# Nanobody interface on a HEAT repeat protein from *Pectobacterium*

The binder covers a mixed surface on its target, a HEAT repeat domain-containing protein from *Pectobacterium*. Greasy and aromatic side chains lie beside acidic, basic and amide ones, so a binder has both packing and polar contacts to satisfy. The sequence used may be one domain of a longer protein.

Target sequence: MKNNKEIMEKFDSLCYDEKIEFLADFQENLDLDIANFLMEVSLNRRNDDELRIEAIKVIGLYKGQYDDREIKGKLFSIVFSEDEDDEVKVYVLNTLSFLDLDGKDIELAKKIINSNEYILVREAAFSLVSNNKNIPEARDVLFSLKDDEVFGKSAQRELN

The binder is a nanobody, a single antibody domain that contacts its target mainly through three loops, CDR1 to CDR3. Residues are numbered sequentially along each chain.

Starting binder sequence: QVQLVESGGGLVQAEGSLRLSCLVSGDIPRGYIMGWYRQAPGKQREFVARIFPNGSTDYADSVRGRFTISKDNSKKTLYLQMGSLQPEDTAVYYCRLQSFDSYWGQGTQVTVSS

Predicted complex (target, then binder):
């Protein structure tokens, strides 16, 4: 079993394709230090989107293995970036849906739903809300969308 | 894609044991969580146990210490060893594979007689 320093040093020593494979098949221990390391990979715009997405996927896959409070904020910052690729934003929103969400997170998703973002990004934010109906704010958002031209039928279905 | 087939359910007396199996086949994604869920008559489906790709595990409080999740990657099989079974463990048990999509098995009935 590798300690955190060994995991980070191994990753840094890998070439691009090996980094992708390491993340796609990630089996190391993932604590907050490693989650923050992967978050830095995801935030670094010098990395190609494929690598950033693989790091984001690992963060989501290992939900509950680390305190996600600050990580959630950094993930949302990617979605609110104007020069970020839409595909990255969709993967970030899908990853956020795996984490422990609260009403503050739902309010951020609501902003994305009601934004001028690309439709697939807005749909990912809608799915995040509809998958978390156990949170009162999520049901409130769905009620607010019942007459929406894009999401109205979907919101009505989720509310039954 | 992915097909999940549960087996090992049945009727057992209280304090007994059962081992559930879940065979995974098809186009299995690279990174995924495997887990067990259960649904008792008239209740919502609830989390029982999950195992992460790195082998770490998570359990519902109601089963911690009595149930053990494990996997055998060579056999592509997920296991749930259930010990000290009680009537309230009676349910249909479902295997789940989760990546960005979720796949569910058909379920296997576990009945614990008092």
């Amino acid at each position: 079993m590798k300690n955190n320093k060994e995991i980070m040093e191994k990753f840094d020593s890998l070439c691009y394709d090996e980094k992708i494979e390491f993340l796609a098949d990630f089996q190391e221990n993932l604590d907050l230090d490693i989650a923050n390391f992967l978050m830095e990979v995801s935030l670094n715009r010098r990395n190609d989107d494929e690598l950033r997405i693989e790091a984001i996927k690992v963060i989501g896959l290992y939900k509950g293995q680390y305190d996600d409070r600050e990580i959630k904020g950094k993930l949302f910052s990617i979605v609110f970036s104007e020069d970020e690729d839409d595909e990255v934003k969709v993967y970030v929103l899908n990853t956020l849906s795996f984490l422990d969400l609260d009403g503050k997170d739902i309010e951020l998703a609501k902003k994305i739903i009601n934004s001028n973002e690309y439709i697939l990004v807005r749909e990912a934010a809608f799915s995040l809300v509809s998958n978390n109906k156990n949170i009162p704010e999520a049901r409130d958002v769905l009620f607010s969308l019942k007459d929406d031209e894009v999401f109205g039928k979907s919101a009505q279905r989720e509310l039954n | 894609q992915v097909q999940l087939v549960e087996s090992g359910g049945g009727l057992v007396q209280a304090e007994g044991s059962l081992r559930l199996s879940c065979l995974v086949s098809g186009d299995i994604p690279r990174g995924y969580i495997m887990g067990w869920y259960r649904q008792a008559p008239g209740k919502q489906r609830e989390f029982v146990a999950r195992i992460f790709p790195n082998g770490s595990t998570d359990y519902a409080d109601s089963v911690r210490g009595r149930f053990t999740i494990s996997k055998d990657n060579s056999k592509k099989t997920l296991y749930l060893q259930m010990g000290s079974l009680q009537p309230e463990d009676t349910a249909v048990y479902y295997c789940r594979l989760q990546s960005f999509d979720s796949y569910w098995g058909q379920g296997t009935q576990v009945t614990v007689s008092s």

The structures are computed, and each effect reported below rests on a structure prediction model's score for the interface, not on a measurement.

In the starting model, the binder's Arg30 (CDR1) formed a salt bridge with target Glu21 and packed against Ala24, while Ile33 packed on Leu61. In CDR2, Phe52 lay on Tyr62 and Gln65, Pro53 on Leu61 and Tyr62, and Asn54 on Gln27, Glu28 and Tyr62. Arg50 sat near Lys63, a like charge. Phe100 (CDR3) packed on Lys57, Tyr91, Asn94 and Phe98. The trials began with this design as the template.

## 1. Phenylalanine 32, arginine 33 and serine 54

The substitutions were phenylalanine in place of Tyr32, arginine in place of Ile33 and serine in place of Asn54. Placed in the template together, they were predicted to shift binding strongly in the unfavorable direction, and the template was kept. Tyr32 had made only slight contact with target Leu61, whereas Ile33 packed on it. The side chain of Asn54 hydrogen-bonded to the backbone of Glu28. The model gave no reliable placement for the new side chains. A charged arginine probably suited the greasy Leu61 poorly, but the three effects cannot be separated.

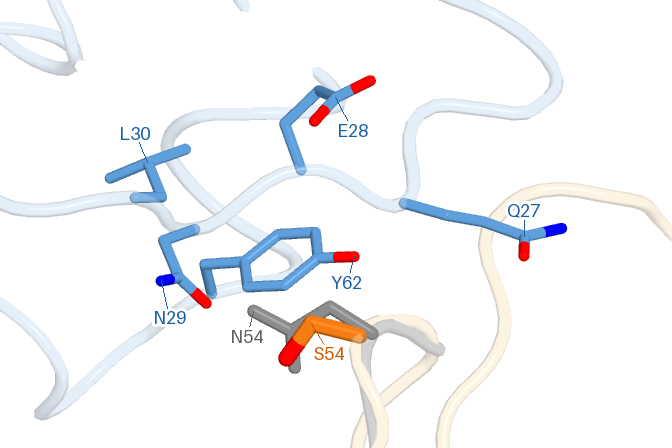
Serine in place of the binder's Asn54, with the old side chain gray, the new one orange and target residues Gln27, Glu28, Asn29, Leu30 and Tyr62 blue; the variant is laid onto the earlier pose. Here and below, any dashes link polar atoms that lie close in one sampled model; the text goes by what most predictions agree on, which may be fewer bonds.

## 2. Glutamine 50, glutamine 53 and tryptophan 54

This trial combined glutamine in place of Arg50, glutamine in place of Pro53 and tryptophan in place of Asn54. Computationally, the binder carrying all three bound far less favorably than the template, which stayed unchanged. Glutamine 50 removed a positive charge near target Lys63, but any relief there did not rescue the set. Pro53 had packed on Leu61 and Tyr62, and Asn54 had filled a polar spot by Gln27 and Glu28. Tryptophan's bulk may have been hard to fit there, though no single substitution can be blamed.

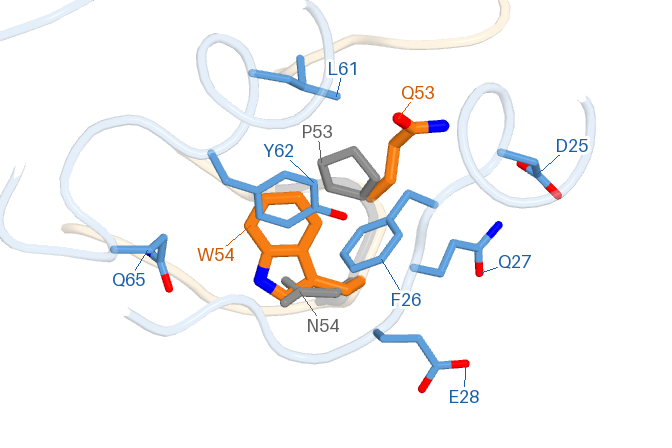
Tryptophan in place of Asn54 and glutamine in place of Pro53, laid onto the earlier pose near target residues Asp25 to Glu28, Leu61, Tyr62 and Gln65.

## 3. Aspartate 53

The only substitution was aspartate in place of Pro53. According to the prediction, this variant bound the target far worse than the template, so Pro53 remained. Pro53 sits in CDR2 and packed on target Leu61 and Tyr62. The model showed no dependable contacts for aspartate. A likely reason is that a small, negatively charged side chain is a poor replacement for a nonpolar one against leucine and tyrosine.

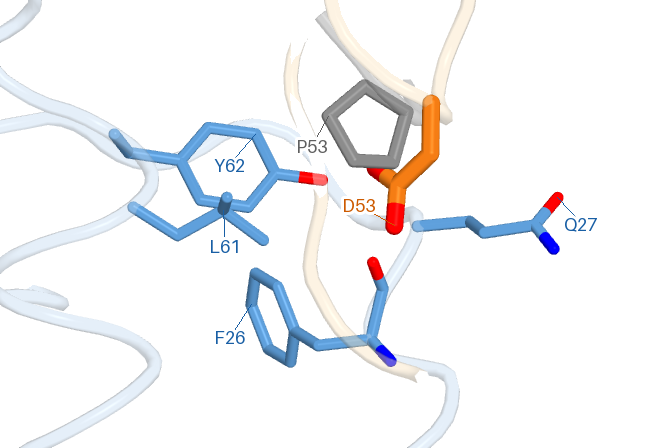
Aspartate in place of Pro53, laid onto the earlier pose, with target residues Phe26, Gln27, Leu61 and Tyr62.

## 4. Phenylalanine 31, leucine 34 and aspartate 53

Here phenylalanine replaced Gly31, leucine replaced Met34 and aspartate replaced Pro53. This variant was predicted to show much weaker binding than the template, which was again retained. Gly31 had only brushed target Ala24 and Leu61, and Met34 had no steady contact with the target. Aspartate 53 had already been predicted to be very costly alone, so it could account for much of the loss. The trial leaves open whether phenylalanine 31 or leucine 34 helped or hurt.

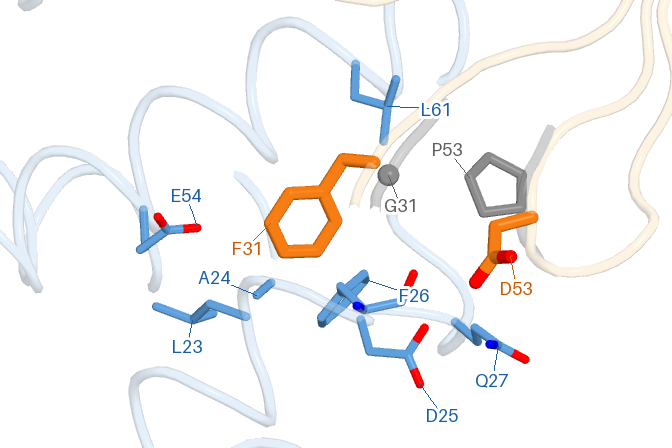
Phenylalanine in place of Gly31 and aspartate in place of Pro53, laid onto the earlier pose, with target residues Leu23 to Gln27, Glu54 and Leu61.

## 5. Glycine 54

The substitution was glycine in place of Asn54. The variant showed reduced predicted binding to the target, and Asn54 stayed in the template. Asn54 had packed on target Gln27, Glu28 and Tyr62, with its side chain hydrogen-bonded to the backbone of Glu28 and its own backbone hydrogen-bonded to Tyr62. Glycine has no side chain to supply the packing or the bond to Glu28, which plausibly explains the loss.

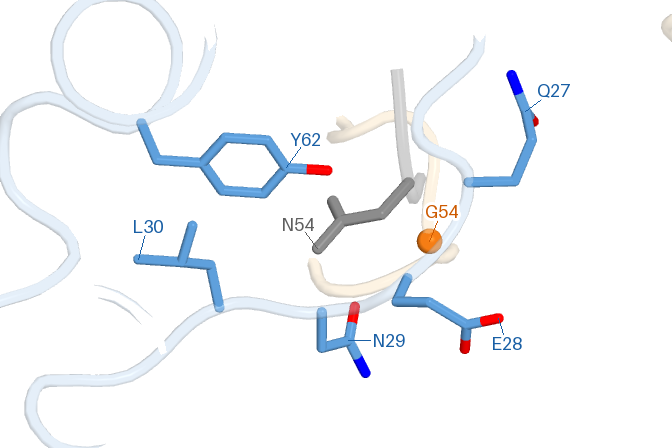
Glycine in place of Asn54, with target residues Gln27, Glu28, Asn29, Leu30 and Tyr62.

## 6. Serine 30

The substitution was serine in place of Arg30. Following it, the binder was expected to bind the target far less tightly, and the template did not change. Arg30, in CDR1, had paired its positive charge with target Glu21 and packed on Ala24. Serine is short and uncharged, so it could not form that salt bridge. Losing the charge pairing is the simplest explanation.

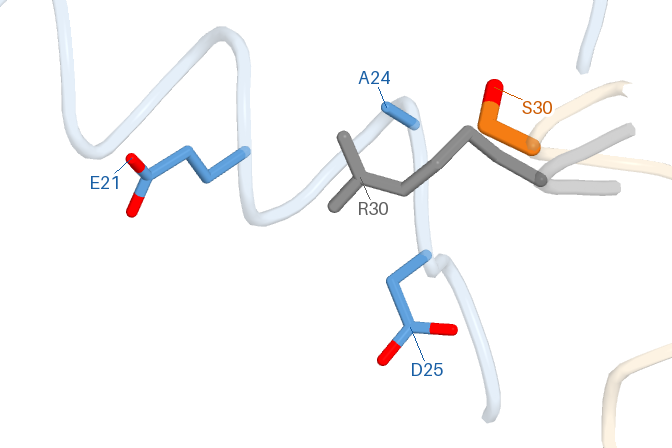
Serine in place of Arg30, with target residues Glu21, Ala24 and Asp25.

## 7. Leucine 54

Leucine in place of Asn54, when placed in the template, was predicted to shift binding strongly in the unfavorable direction. Asn54 was kept once more. Leucine is close to asparagine in size but has no polar group to replace the side-chain hydrogen bond to the backbone of target Glu28. That mismatch probably contributed, since bulk alone did not preserve the predicted binding.

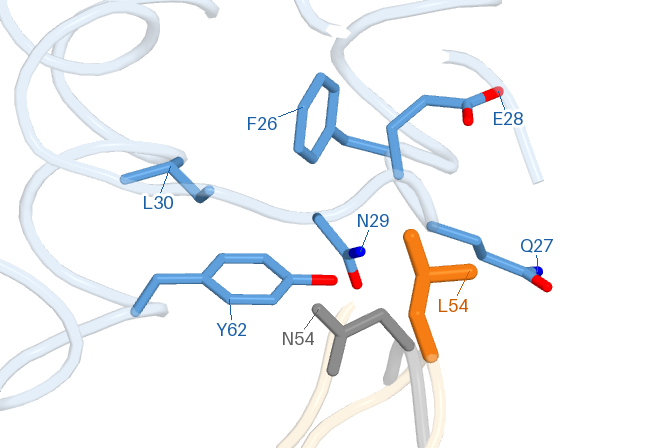
Leucine in place of Asn54, laid onto the earlier pose, with target residues Phe26 to Leu30 and Tyr62.

## 8. Leucine 56

The substitution was leucine in place of Ser56. Computationally, the binder carrying it bound comparably to the template, and Ser56 was retained. Ser56, in CDR2, had hydrogen-bonded to target Gln65. Leucine made only light contact with Asn29 and Gln65, and neighboring Asn54 no longer packed on Glu28. The hydrogen bond from Ser56 therefore seems to have contributed little in this pose.

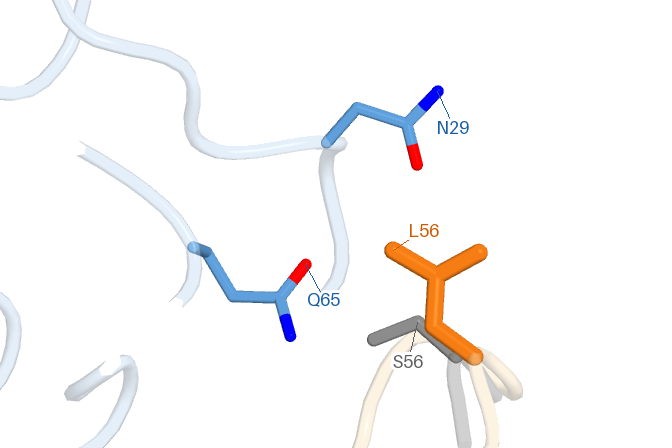
Leucine in place of Ser56, with target residues Asn29 and Gln65.

## 9. Isoleucine 53

The substitution was isoleucine in place of Pro53. According to the prediction, the variant bound the target far worse than the template, so proline stayed. Isoleucine is nonpolar, as proline is, and might have been expected to pack on target Leu61 and Tyr62. The model nevertheless offered no trustworthy position for it. The contacts do not explain why this substitution cost so much.

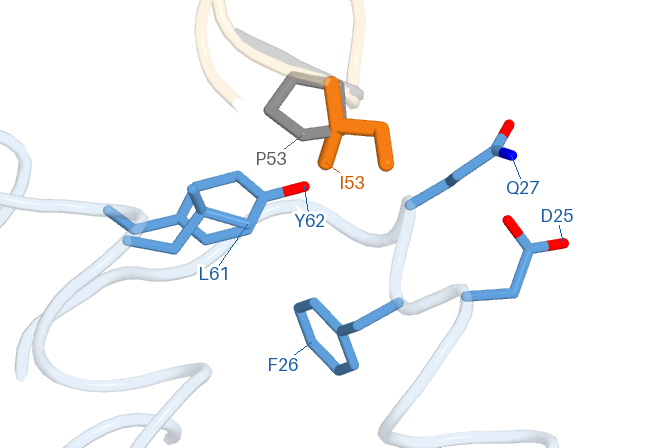
Isoleucine in place of Pro53, laid onto the earlier pose, with target residues Asp25, Phe26, Gln27, Leu61 and Tyr62.

## 10. Valine 30

The substitution was valine in place of Arg30. The variant was expected to show much weaker binding than the template, which kept its arginine. As with serine, valine could not form the salt bridge to target Glu21. Valine is nonpolar and serine polar, yet both were predicted to be very costly, which points to the lost positive charge as the likely common cause.

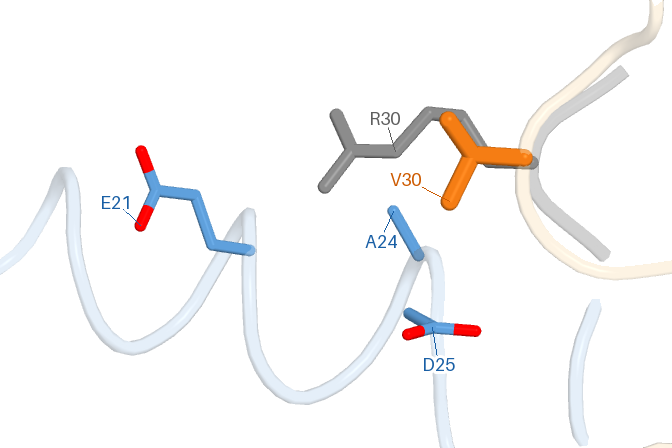
Valine in place of Arg30, with target residues Glu21, Ala24 and Asp25.

## 11. Valine 33

The substitution was valine in place of Ile33. The variant showed improved predicted binding to the target, and valine 33 was carried into the new template. Ile33 had packed on target Leu61, and the shorter valine did the same. Both side chains are nonpolar and suit that neighbor. The listed contacts do not show where the gain came from.

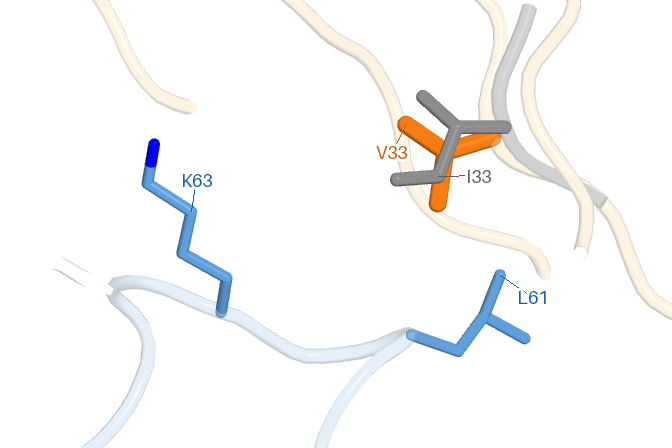
Valine in place of Ile33, with target residues Leu61 and Lys63.

## 12. Arginine 31, valine 53 and arginine 54

Added to the valine 33 template were arginine in place of Gly31, valine in place of Pro53 and arginine in place of Asn54. Following these substitutions, the binder was expected to bind the target more tightly, and all three were carried forward.

The pose shifted. Arg31 formed a salt bridge with target Glu54, hydrogen-bonded to the backbone of Leu23 and Ala24, and packed on Ala24, Leu61 and Tyr62, although it also lay near the like charge of Lys57. Val53 packed on Leu61 and Tyr62, with a backbone-to-backbone hydrogen bond to Leu61. The side chain of Arg54 hydrogen-bonded to the backbone of Gln27 and Glu28. Val33, Arg50 and Phe52 now packed on Phe98, while Phe52 left Tyr62 and Gln65, and Ser56 lost its bond to Gln65. The new charge pairing and polar contacts may have helped, but the gain belongs to the set.

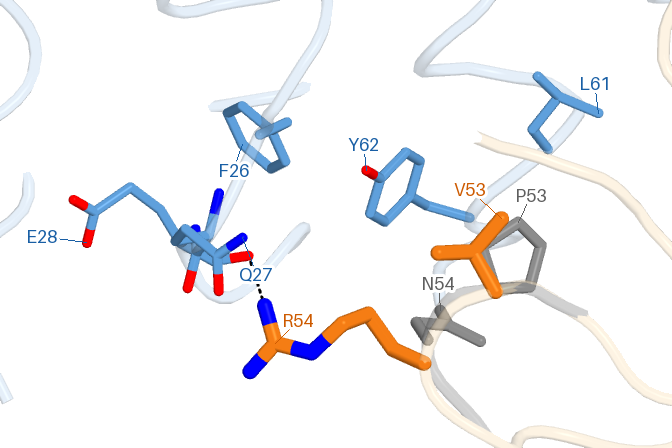
Arginine in place of Asn54 and valine in place of Pro53, with the old binder laid onto the new pose and target residues Phe26, Gln27, Glu28, Leu61 and Tyr62.

## 13. Arginine 52

The substitution was arginine in place of Phe52. Placed in the template, it was predicted to shift binding strongly in the unfavorable direction, so Phe52 remained. In the shifted pose, Phe52 packed on target Leu61, Lys63 and Phe98. Arginine gave up the aromatic ring and brought a positive charge toward Lys63, a likely source of repulsion.

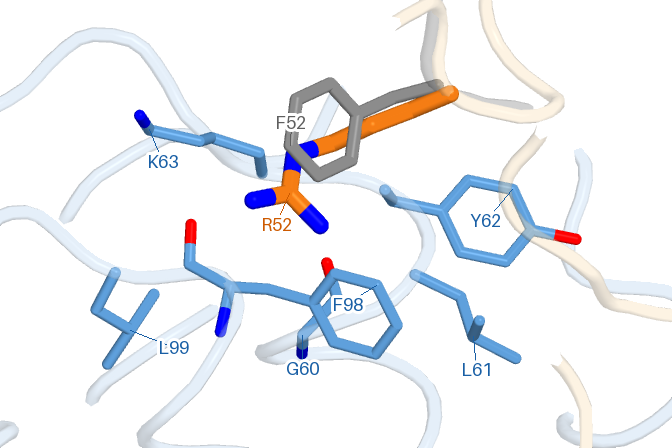
Arginine in place of Phe52, laid onto the earlier pose, with target residues Gly60 to Lys63, Phe98 and Leu99.

## 14. Tyrosine 52

The substitution was tyrosine in place of Phe52. Computationally, the binder carrying it bound far more favorably than the template, and Tyr52 was carried forward. Tyrosine still packed on target Lys63 and Phe98, and its side chain gained a hydrogen bond to the backbone of Phe98. Keeping the aromatic ring while adding a polar group is a plausible reason for the gain.

Other contacts changed too. Arg30 exchanged its salt bridge with Glu21 for one with Asp25, Arg50 paired with Asp100, and framework Glu46 packed on Asn134. Arg54 lost its bond to the backbone of Glu28.

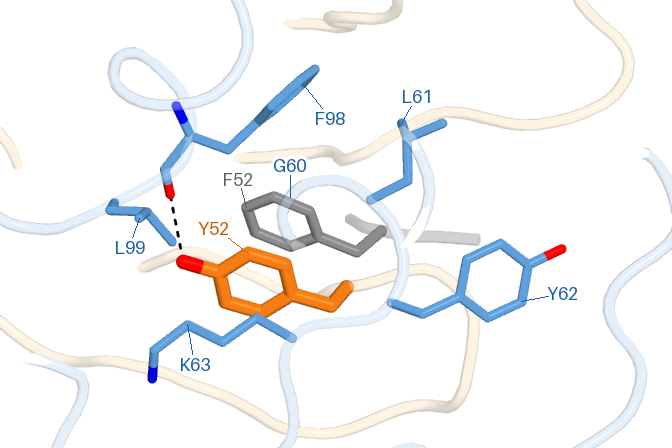
Tyrosine in place of Phe52, with target residues Gly60 to Lys63, Phe98 and Leu99.

## 15. Serine 30, serine 53 and glutamate 98

This trial combined serine in place of Arg30, serine in place of Val53 and glutamate in place of Gln98. According to the prediction, the variant bound the target far worse than the template, and none of the three was adopted. Arg30 had paired with target Asp25, Val53 had packed on Leu61 and Tyr62, and Gln98 (CDR3) had hydrogen-bonded to Ser97 and packed on Phe98. Loss of the charge at position 30 probably contributed, as serine there was predicted to be very costly alone in an earlier template. The shares of the other two remain unknown.

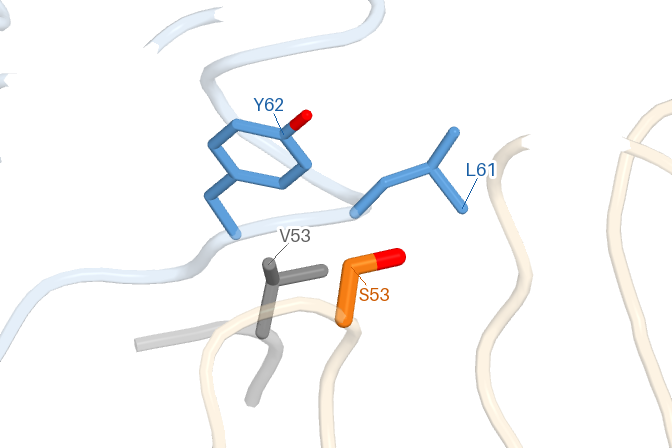
Serine in place of Val53, with target residues Leu61 and Tyr62.

## The best design and what this target wants

The overall best was the binder from trial 14, predicted to bind far better than the starting design. It carries Arg31, Val33, Tyr52, Val53 and Arg54.

Final binder sequence: QVQLVESGGGLVQAEGSLRLSCLVSGDIPRRYVMGWYRQAPGKQREFVARIYVRGSTDYADSVRGRFTISKDNSKKTLYLQMGSLQPEDTAVYYCRLQSFDSYWGQGTQVTVSS

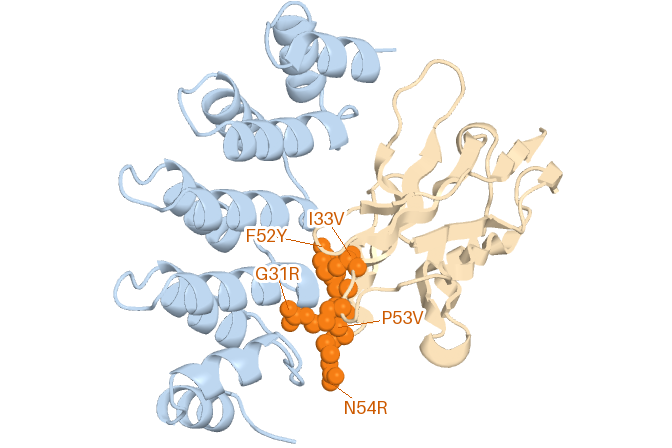
The whole final complex, with the target pale blue, the binder pale orange and the side chains that differ from the start shown as orange spheres.

The predictions favor a positive charge at binder position 30, facing target Glu21 or Asp25; neutral serine and valine were both predicted to be very costly there. Position 33 favors a compact nonpolar side chain against Leu61, with valine ahead of isoleucine. Position 52 favors an aromatic ring that also carries a polar group: tyrosine surpassed phenylalanine beside Lys63 and Phe98, while arginine did badly.

Position 53 faces Leu61 and Tyr62. Aspartate is best avoided there, but being nonpolar was not enough, since isoleucine fared badly in the starting design. Valine did well only alongside arginines 31 and 54, in a shifted pose. At position 54, glycine and leucine each lowered predicted binding, which favors a side chain able to make polar contacts near Gln27 and Glu28. Arginine did so in the best design, as did Arg31 near Glu54, but neither was tested alone.

Position 56 looked tolerant in the starting design, where leucine matched serine. In the final model, Phe100 packs on Lys57, Leu61, Tyr91, Asn94 and Phe98, and Arg50 pairs with Asp100. Phe100 was never varied, and Arg50 was changed only within a group, so their importance is inferred from contacts alone. Overall, the predictions favor positive charges opposite the target's acidic residues and aromatic or compact nonpolar side chains around Leu61 and Phe98. They disfavor bringing a positive charge to position 52, near Lys63, or a negative one to position 53, against Leu61 and Tyr62.